Reading a nanobody interface on a DUF4375 domain

The surface that this binder covers is a mostly greasy patch, built from helical stretches and a neighbouring loop, with acidic side chains scattered among the apolar ones. It belongs to a DUF4375 domain-containing protein from Myxococcia, and the binder is a nanobody. A structure prediction model supplied both the structures and the verdicts on binding described here; nothing was measured in an assay. Residues are numbered straight along each chain.

Target sequence: MQTNTAVVDLTVACVTSVKNACGMELDLTQDTLPILDHYAELIDSPRDELVSLMAPMSGAYFGELLIRHLEDGQWVTDPDDYTGWRLRFERCSLTFNPIGVALEVLLGQEVPDWGAHLQTAPEDRFRVEKALEVFGDVRDRDYYTFTMRFEAIEQAYLGLLNNPAGMAPQP

Starting binder sequence: QVQLQESGGGLVQAGGSLRLSCAVSGITSIPPFTYWYRQAPGKQRELVAIIDLFNRTYYADSAKGRFTISRDNTKNTVYLQMDNLKPEDTAVYYCNAIVDGSEYWGQGTQVTVSS

The two are predicted to dock like this:
Amino acid sequence: MQTNTAVVDLTVACVTSVKNACGMELDLTQDTLPILDHYAELIDSPRDELVSLMAPMSGAYFGELLIRHLEDGQWVTDPDDYTGWRLRFERCSLTFNPIGVALEVLLGQEVPDWGAHLQTAPEDRFRVEKALEVFGDVRDRDYYTFTMRFEAIEQAYLGLLNNPAGMAPQP
Amino acid sequence: QVQLQESGGGLVQAGGSLRLSCAVSGITSIPPFTYWYRQAPGKQRELVAIIDLFNRTYYADSAKGRFTISRDNTKNTVYLQMDNLKPEDTAVYYCNAIVDGSEYWGQGTQVTVSS
Repeated sequence: MQTNTAVVDLTVACVTSVKNACGMELDLTQDTLPILDHYAELIDSPRDELVSLMAPMSGAYFGELLIRHLEDGQWVTDPDDYTGWRLRFERCSLTFNPIGVALEVLLGQEVPDWGAHLQTAPEDRFRVEKALEVFGDVRDRDYYTFTMRFEAIEQAYLGLLNNPAGMAPQP
Repeated sequence: QVQLQESGGGLVQAGGSLRLSCAVSGITSIPPFTYWYRQAPGKQRELVAIIDLFNRTYYADSAKGRFTISRDNTKNTVYLQMDNLKPEDTAVYYCNAIVDGSEYWGQGTQVTVSS
């Protein structure tokens, strides 16, 4: 529980910043996720230090949204910096850093070494690759959005569960 | 019982230096962001600097090169070192953080820079 305090505060910081900049409210649902993409476009800044501050808060929000939507997942945090932060899931071997995903969205490009790449146990890799085939034709400008990355992660998650009846809540 | 308390303000001549402190009490973990703002009479409150959980920093253009934000985790205190002060730096300086899902502000400390 105490390891989640920073995630809560980062998530609140994200909601607050988006409301201040856009006048719109994020509510931790998929329906308001396009608002976060709009916010990301407004802060398309050349200043790396600003992006490095925004990625943790938007990544924490994005990870919390995923956990709520999938009804699975927990943060593993690193005491030294954000590059070691991860989501892990109880029902499958998927793991990745939502802060790395946020950094890629903010920069509009791949960012290695921040854990944005969706990792699995080796025996599960083919299931993720199969699930993600439909995203291979997506243009970079569309792929590096919170909305599209949410869908890609959801499909990878479902693929690891052998696609059980969609995203049905699980106990 | 979360409290933010600023200190270190005062009267200083142009070209001088001050170090502001923001002591954070009533917390069990370091806030992911701590901010310094300032507000001069008749002006809107403006951001001065940010420090994050891992000491990454951001400075407004007006502060860059003259001000340094830092943190001492053993004292739960965030500092703003202000060098080469100018009369336009005269303002009430506030610290701000989000702790346990709520936003908190200090009461402010007056900085006055005379020419």

In the starting model, P32 and F33 of the binder's first loop and I98 of its third sat on target residues D9, L10, V12, A13, L53 and M57. From the second loop, F54 lay against the target's P79 to Y82 and W85, while Y58 covered R47, E49, L50 and L53. This design was the first template, and each step below changed two residues of the current template.

Step 1 carried D52T/Y58D, both in the second loop. D52 packed on the target's L53; Y58 packed on R47, E49, L50 and L53 and hydrogen-bonded to R47. The binder bearing D52T/Y58D was predicted to stick to the target far worse than the template, which stayed as it was. Neither new residue could be placed with confidence. Y58D probably hurt by trading a broad aromatic ring for a small acid near the target's E49, though the pair was not separated.

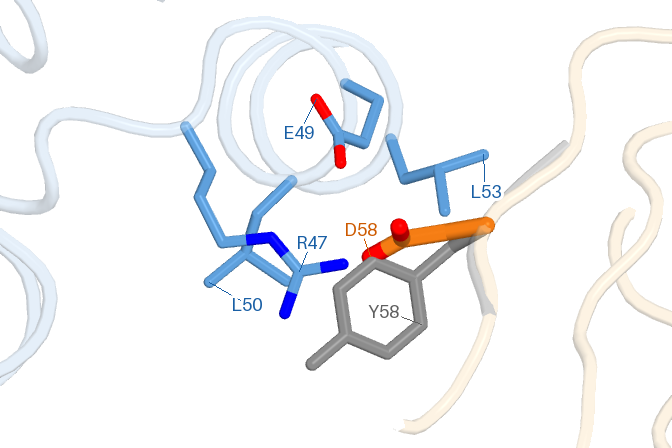
Close-up of Y58D laid onto the earlier pose, with the old side chain gray, the new one orange and target residues R47, E49, L50 and L53 blue. The close-ups each come from a single predicted structure, whose polar contacts are dashed; the discussion ignores those that don't recur across predictions.

Step 2 paired R56K in the second loop with V99A in the third. R56 lightly touched the target's S52, L53, D81, Y82 and W114, and V99 grazed D9. Scoring R56K/V99A suggested better binding to the target, so both mutations entered the template. K56 kept only the light touches on S52 and L53, and A99 still grazed D9. R56K preserved the positive charge, but the contacts do not explain the gain.

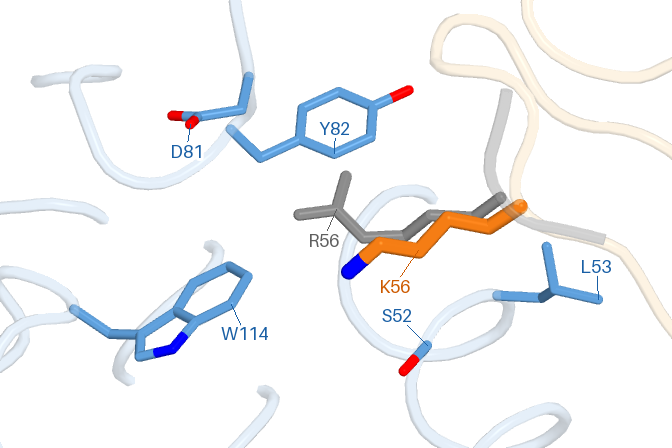
Close-up of R56K with target residues S52, L53, D81, Y82 and W114.

Step 3 tried P32N/A99H. P32 in the first loop packed on the target's D9 and L10, while A99 only grazed D9. The P32N/A99H variant bound the target far worse, probably, and the template was kept. N32 gained a hydrogen bond to D9 but no longer packed on L10, and H99 merely grazed D9. The whole pose shifted: the binder's E103 reached T16, while Y58, Y59 and D61 lost their contacts with R47. The new polar contacts perhaps did not repay those losses.

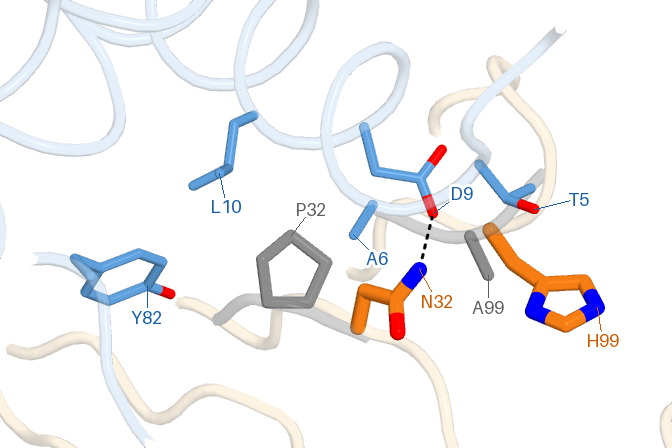
Close-up of P32N and A99H with target residues T5, A6, D9, L10 and Y82.

Step 4 combined L53M in the second loop with D100R in the third. The binder's L53 had only light contact with the target's A6 and Y82. D100 made a backbone hydrogen bond to D9, with its own negative charge close to that acid. What L53M/D100R produced, where the target is concerned, was tighter predicted binding, and both mutations were carried forward. M53 now packed on A6, Y82 and W85, and R100 kept the backbone bond. Greater apolar contact and the removal of a like-charge clash are both plausible reasons; the step cannot divide the credit.

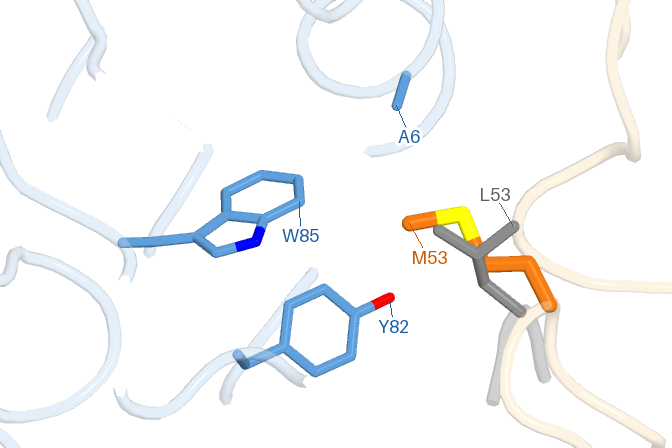
Close-up of L53M with target residues A6, Y82 and W85.

Step 5 made D52S/Y59I. D52 packed on the target's L53, and Y59 lightly touched E49. The binder bearing D52S/Y59I was predicted to stick to the target far worse than the template, which was retained. The model gave no dependable placement for either residue. S52 is smaller and uncharged, and I59 has lost the aromatic ring and its hydroxyl, but which change mattered is unknown.

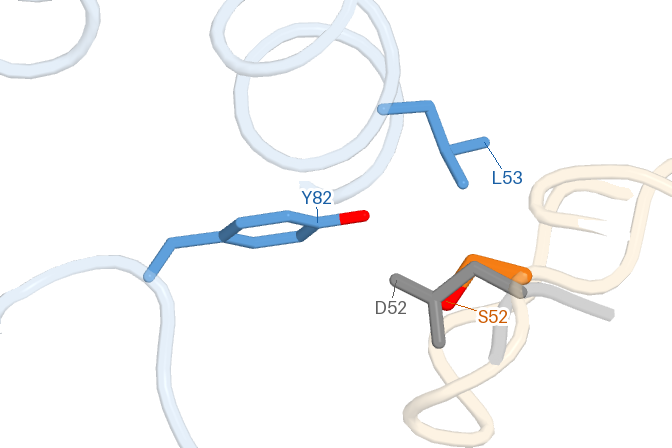
Close-up of D52S with target residues L53 and Y82.

Step 6 brought F54W/Y58S. F54 packed on the target's P79, D80, D81 and Y82, and Y58 on E49, L50 and L53. Scoring F54W/Y58S suggested far poorer binding to the target, and the template did not change. W54 packed on P56, Y82 and W85 instead, S58 kept only faint contact with its old partners, and M53 lost Y82 and W85. The larger ring probably did not fit the place F54 had held, while serine was too small to cover what tyrosine had covered.

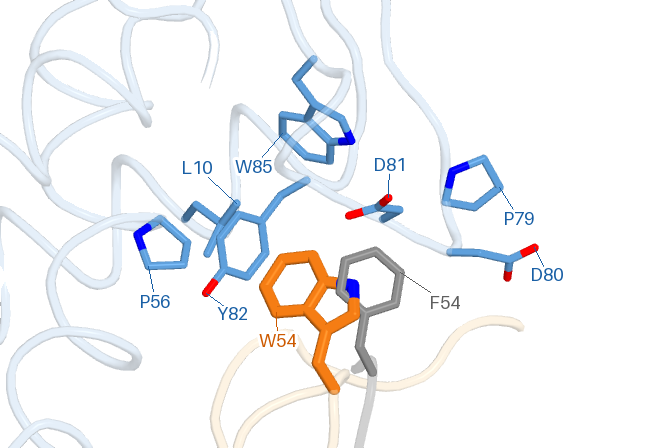
Close-up of F54W with target residues L10, P56, P79, D80, D81, Y82 and W85.

Step 7 tested D52Q/G101L. D52 again packed on L53 of the target, and G101 in the third loop gave a backbone hydrogen bond to D9. The D52Q/G101L variant bound the target far worse, probably, so the template stood. No trustworthy pose emerged for either residue. G101L put a bulky side chain where there had been none, which may have disturbed the close approach to D9.

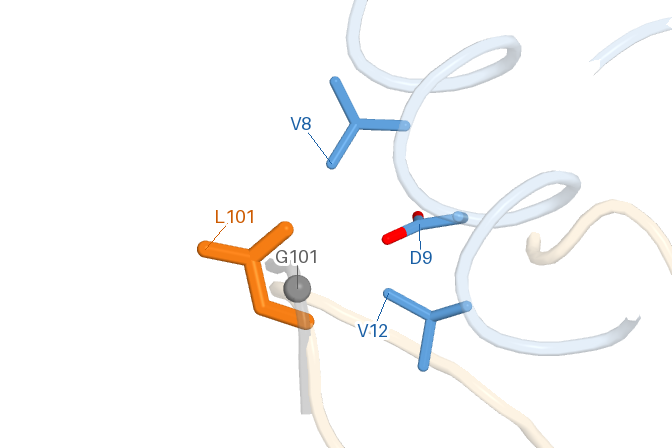
Close-up of G101L with target residues V8, D9 and V12.

Step 8 introduced F33I/A99R. F33 in the first loop packed on the target's L10, A13, L53 and M57; A99 grazed D9. What F33I/A99R produced, where the target is concerned, was far weaker predicted binding, and neither mutation was kept. Both residues lacked a confident position. Isoleucine is greasy but smaller than phenylalanine and has no ring, so it probably filled this apolar site less well. R99 offered a charge opposite to that of D9, yet the pair still failed to improve the prediction.

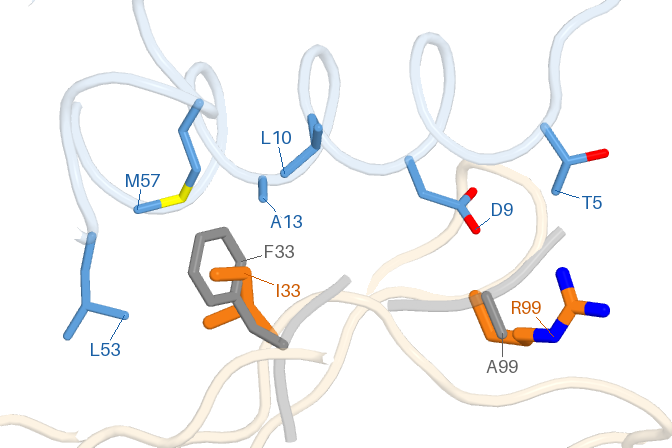
Close-up of F33I and A99R with target residues T5, D9, L10, A13, L53 and M57.

Step 9 carried T57Y/A99L. T57 in the second loop lightly touched E49 of the target, and A99 did the same to D9. The binder bearing T57Y/A99L was predicted to stick to the target worse than the template, which was kept. Y57 added only a faint touch on L53, and L99 still just grazed D9. Extra bulk at these two positions bought almost no contact, though that alone does not explain the loss.

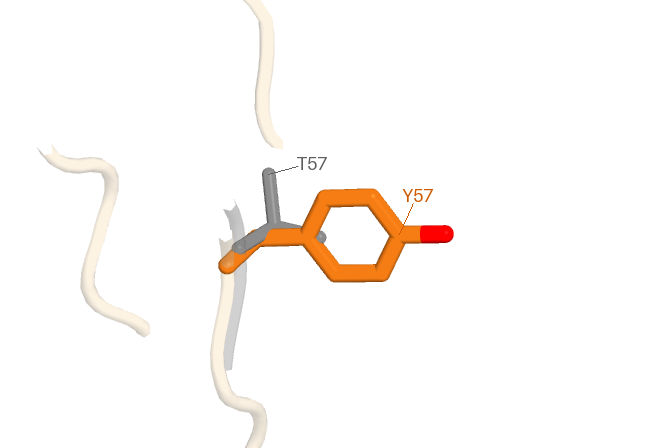
Close-up of T57Y, with no target residue close enough to be drawn.

Step 10 made I98V/A99H in the third loop. I98 packed on the target's D9, V12 and A13, beside the lightly placed A99. Scoring I98V/A99H suggested far poorer binding to the target, and the template remained. Neither residue had a reliable pose. Valine is slightly smaller than isoleucine and may have filled the greasy site less fully, but H99 could equally have contributed.

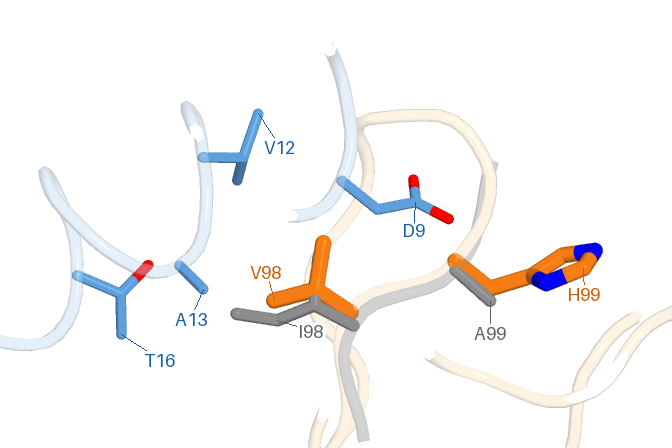
Close-up of I98V and A99H with target residues D9, V12, A13 and T16.

Step 11 joined Y35E in the first loop to F54K in the second. Y35 lightly touched the target's A13, and F54 packed on P79, D80, D81 and Y82. The Y35E/F54K variant bound the target far worse, probably, leaving the template in place. The model could not settle either new residue. K54 might have been drawn to the two acids, but it gave up the aromatic ring, and E35 put a charge near an apolar alanine.

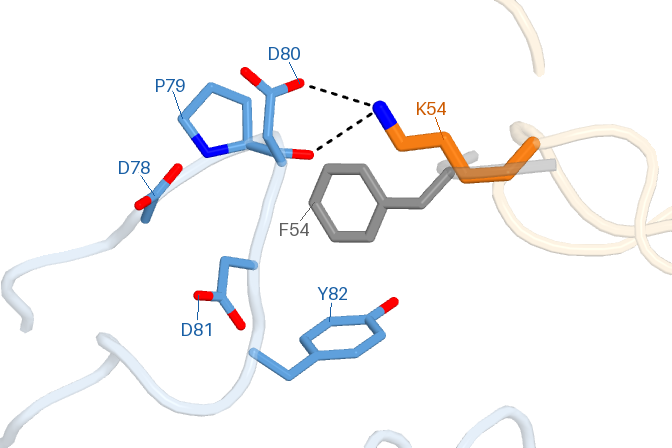
Close-up of F54K with target residues D78, P79, D80, D81 and Y82.

Step 12 tried K56L/A99F. K56 lightly touched the target's S52 and L53, and A99 touched D9. What K56L/A99F produced, where the target is concerned, was far weaker predicted binding, and the template was unchanged. L56 kept only S52, F99 lightly reached T5 and D9, and P32 gained packing on A6. These small shifts do not account for so large a drop.

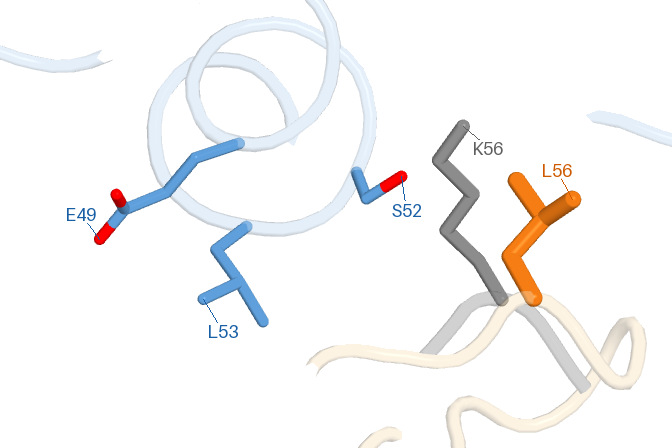
Close-up of K56L with target residues E49, S52 and L53.

Step 13 paired T57N with I98M. T57 grazed the target's E49; I98 packed on D9, V12 and A13. The binder bearing T57N/I98M was predicted to stick to the target far worse than the template, which stayed. M98 held all its old contacts and added T16, but F33 lost M57, D52 lost L53 and F54 lost P79. The longer methionine may have unsettled its neighbours, since its own contacts look no poorer.

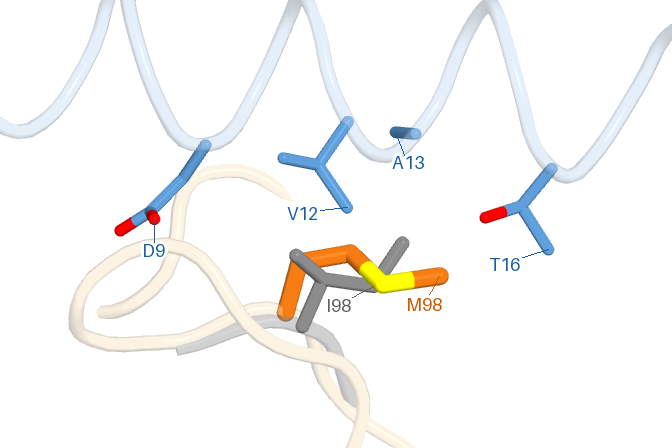
Close-up of I98M with target residues D9, V12, A13 and T16.

Step 14 made Y58A/A99P. Y58 packed on the target's E49, L50 and L53, while A99 grazed D9. Scoring Y58A/A99P suggested far poorer binding to the target, so neither mutation was adopted. Both residues were left without a confident pose. Alanine is too small to replace the tyrosine's coverage, and proline may have stiffened the third loop.

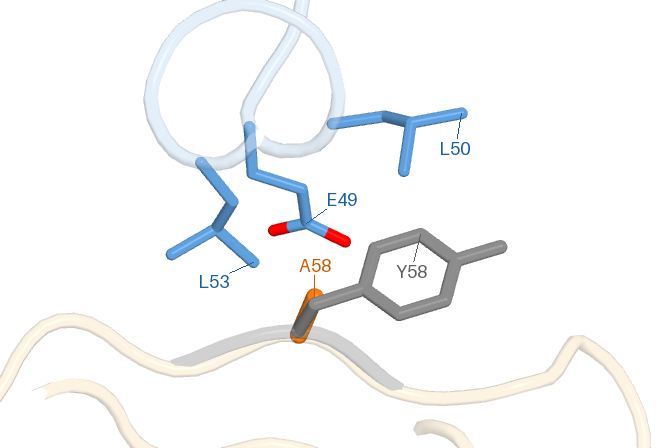
Close-up of Y58A laid onto the earlier pose with target residues E49, L50 and L53.

Step 15 combined M53R/F54L. M53 packed on the target's A6, Y82 and W85, and F54 on P79, D80, D81 and Y82. The M53R/F54L variant bound the target worse, probably, and the template was kept. R53 formed a salt bridge with D80 and a hydrogen bond to the backbone of P79, but L54 only brushed Y82. Y35, Y37 and I98 gained contacts, while P32 lost L10 and Y58 lost E49 and L53. New polar bonds apparently did not make up for the lost packing.

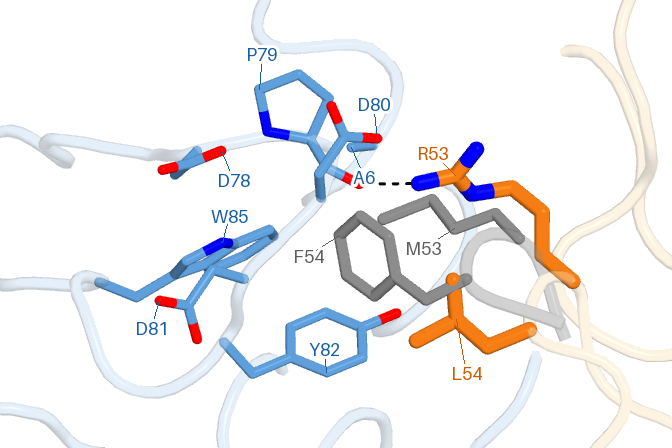
Close-up of M53R and F54L with target residues A6, D78, P79, D80, D81, Y82 and W85.

Step 16 placed histidine twice, as P32H/Y58H. P32 packed on the target's D9 and L10, and Y58 on E49, L50 and L53. What P32H/Y58H produced, where the target is concerned, was far weaker predicted binding, and the template held. H32 added A6, and H58 hydrogen-bonded to E49 and packed on E49, L53 and M54. Y37 and K56 also gained contacts, but I50 lost L53 and M53 lost A6 and Y82. Less apolar packing from those neighbours may explain part of the drop.

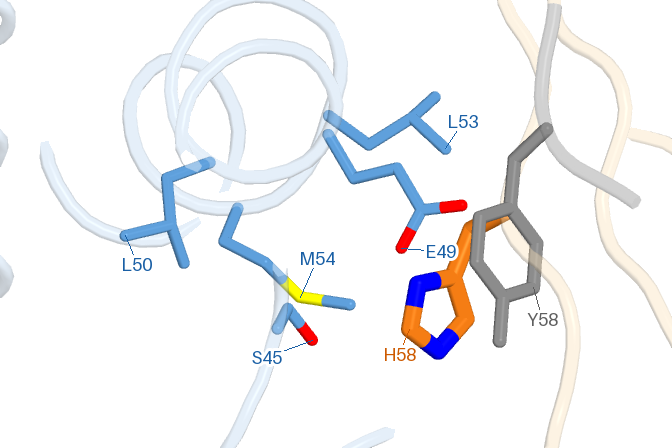
Close-up of Y58H with target residues S45, E49, L50, L53 and M54.

Step 17 carried F54L/Y59F. F54 packed on the target's P79, D80, D81 and Y82, and Y59 lightly touched E49. The binder bearing F54L/Y59F was predicted to stick to the target far worse than the template, which was not replaced. L54 kept D80 and Y82 only, and F59 had no steady contact. Leucine, without a ring, probably covered the loop less well, and Y59F removed a polar hydroxyl.

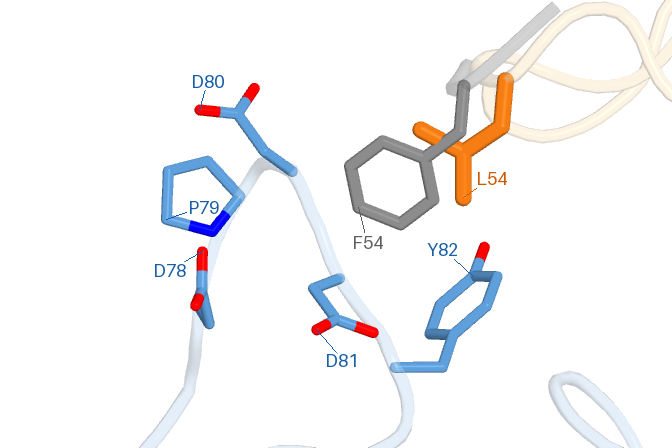
Close-up of F54L with target residues D78, P79, D80, D81 and Y82.

Step 18 made F54A/Y58L. F54 packed on P79, D80, D81 and Y82 of the target, and Y58 on E49, L50 and L53. Scoring F54A/Y58L suggested far poorer binding to the target, and the template stood. No confident pose was found for either residue. Both aromatic rings were gone, which probably cost coverage at two places at once.

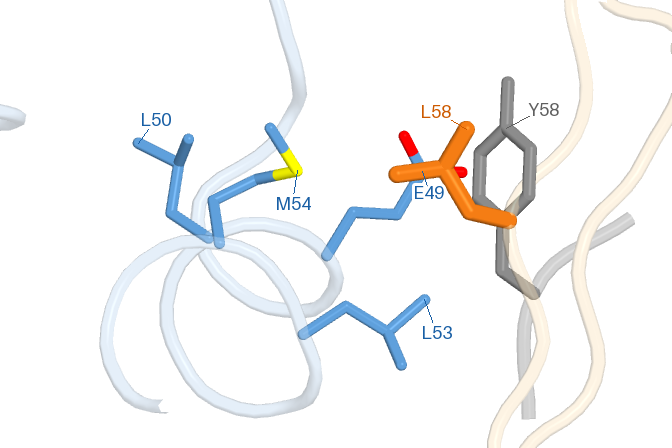
Close-up of Y58L with target residues E49, L50, L53 and M54.

The best design overall was therefore the template from step 4, carrying R56K, V99A, L53M and D100R. It was predicted to bind far better than the starting design.

Final binder sequence: QVQLQESGGGLVQAGGSLRLSCAVSGITSIPPFTYWYRQAPGKQRELVAIIDMFNKTYYADSAKGRFTISRDNTKNTVYLQMDNLKPEDTAVYYCNAIARGSEYWGQGTQVTVSS

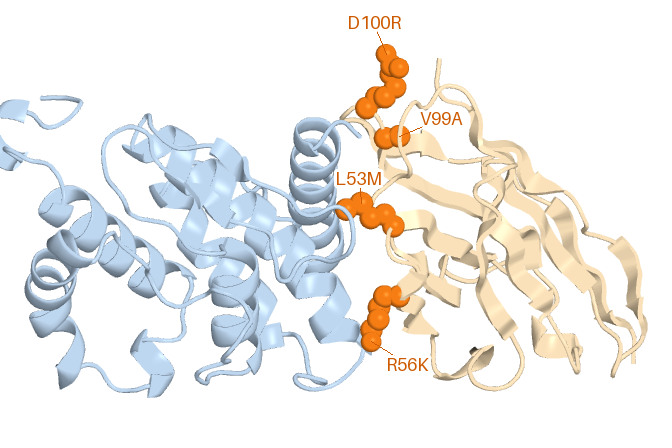
The whole final complex, with the target pale blue, the binder pale orange and the side chains that differ from the start shown as orange spheres.

What this target wants, as far as the predictions show, is a binder that keeps its greasy and aromatic anchors. They favor phenylalanine at 33, against the target's L10, A13, L53 and M57, and at 54, against the loop from P79 to Y82. They favor tyrosine at 58, over E49, L50 and L53, and isoleucine at 98, against D9, V12 and A13. Every replacement tried at these four positions did worse, whether smaller, larger or polar, but always alongside a second mutation, so the cost of each is uncertain. Proline at 32 and aspartate at 52 are also best left alone, though the contacts of D52 do not say why. At 53, methionine's apolar reach looks preferable to arginine's polar bonds. At 100, arginine avoids the like charge near D9, and G101 is best kept without a side chain. Lysine suited 56 where leucine did not, and 99 is best kept small, since every larger residue tried there came with a loss. The things to avoid are shrinking the aromatics, adding bulk beside D9, and trading greasy packing for a new hydrogen bond or salt bridge.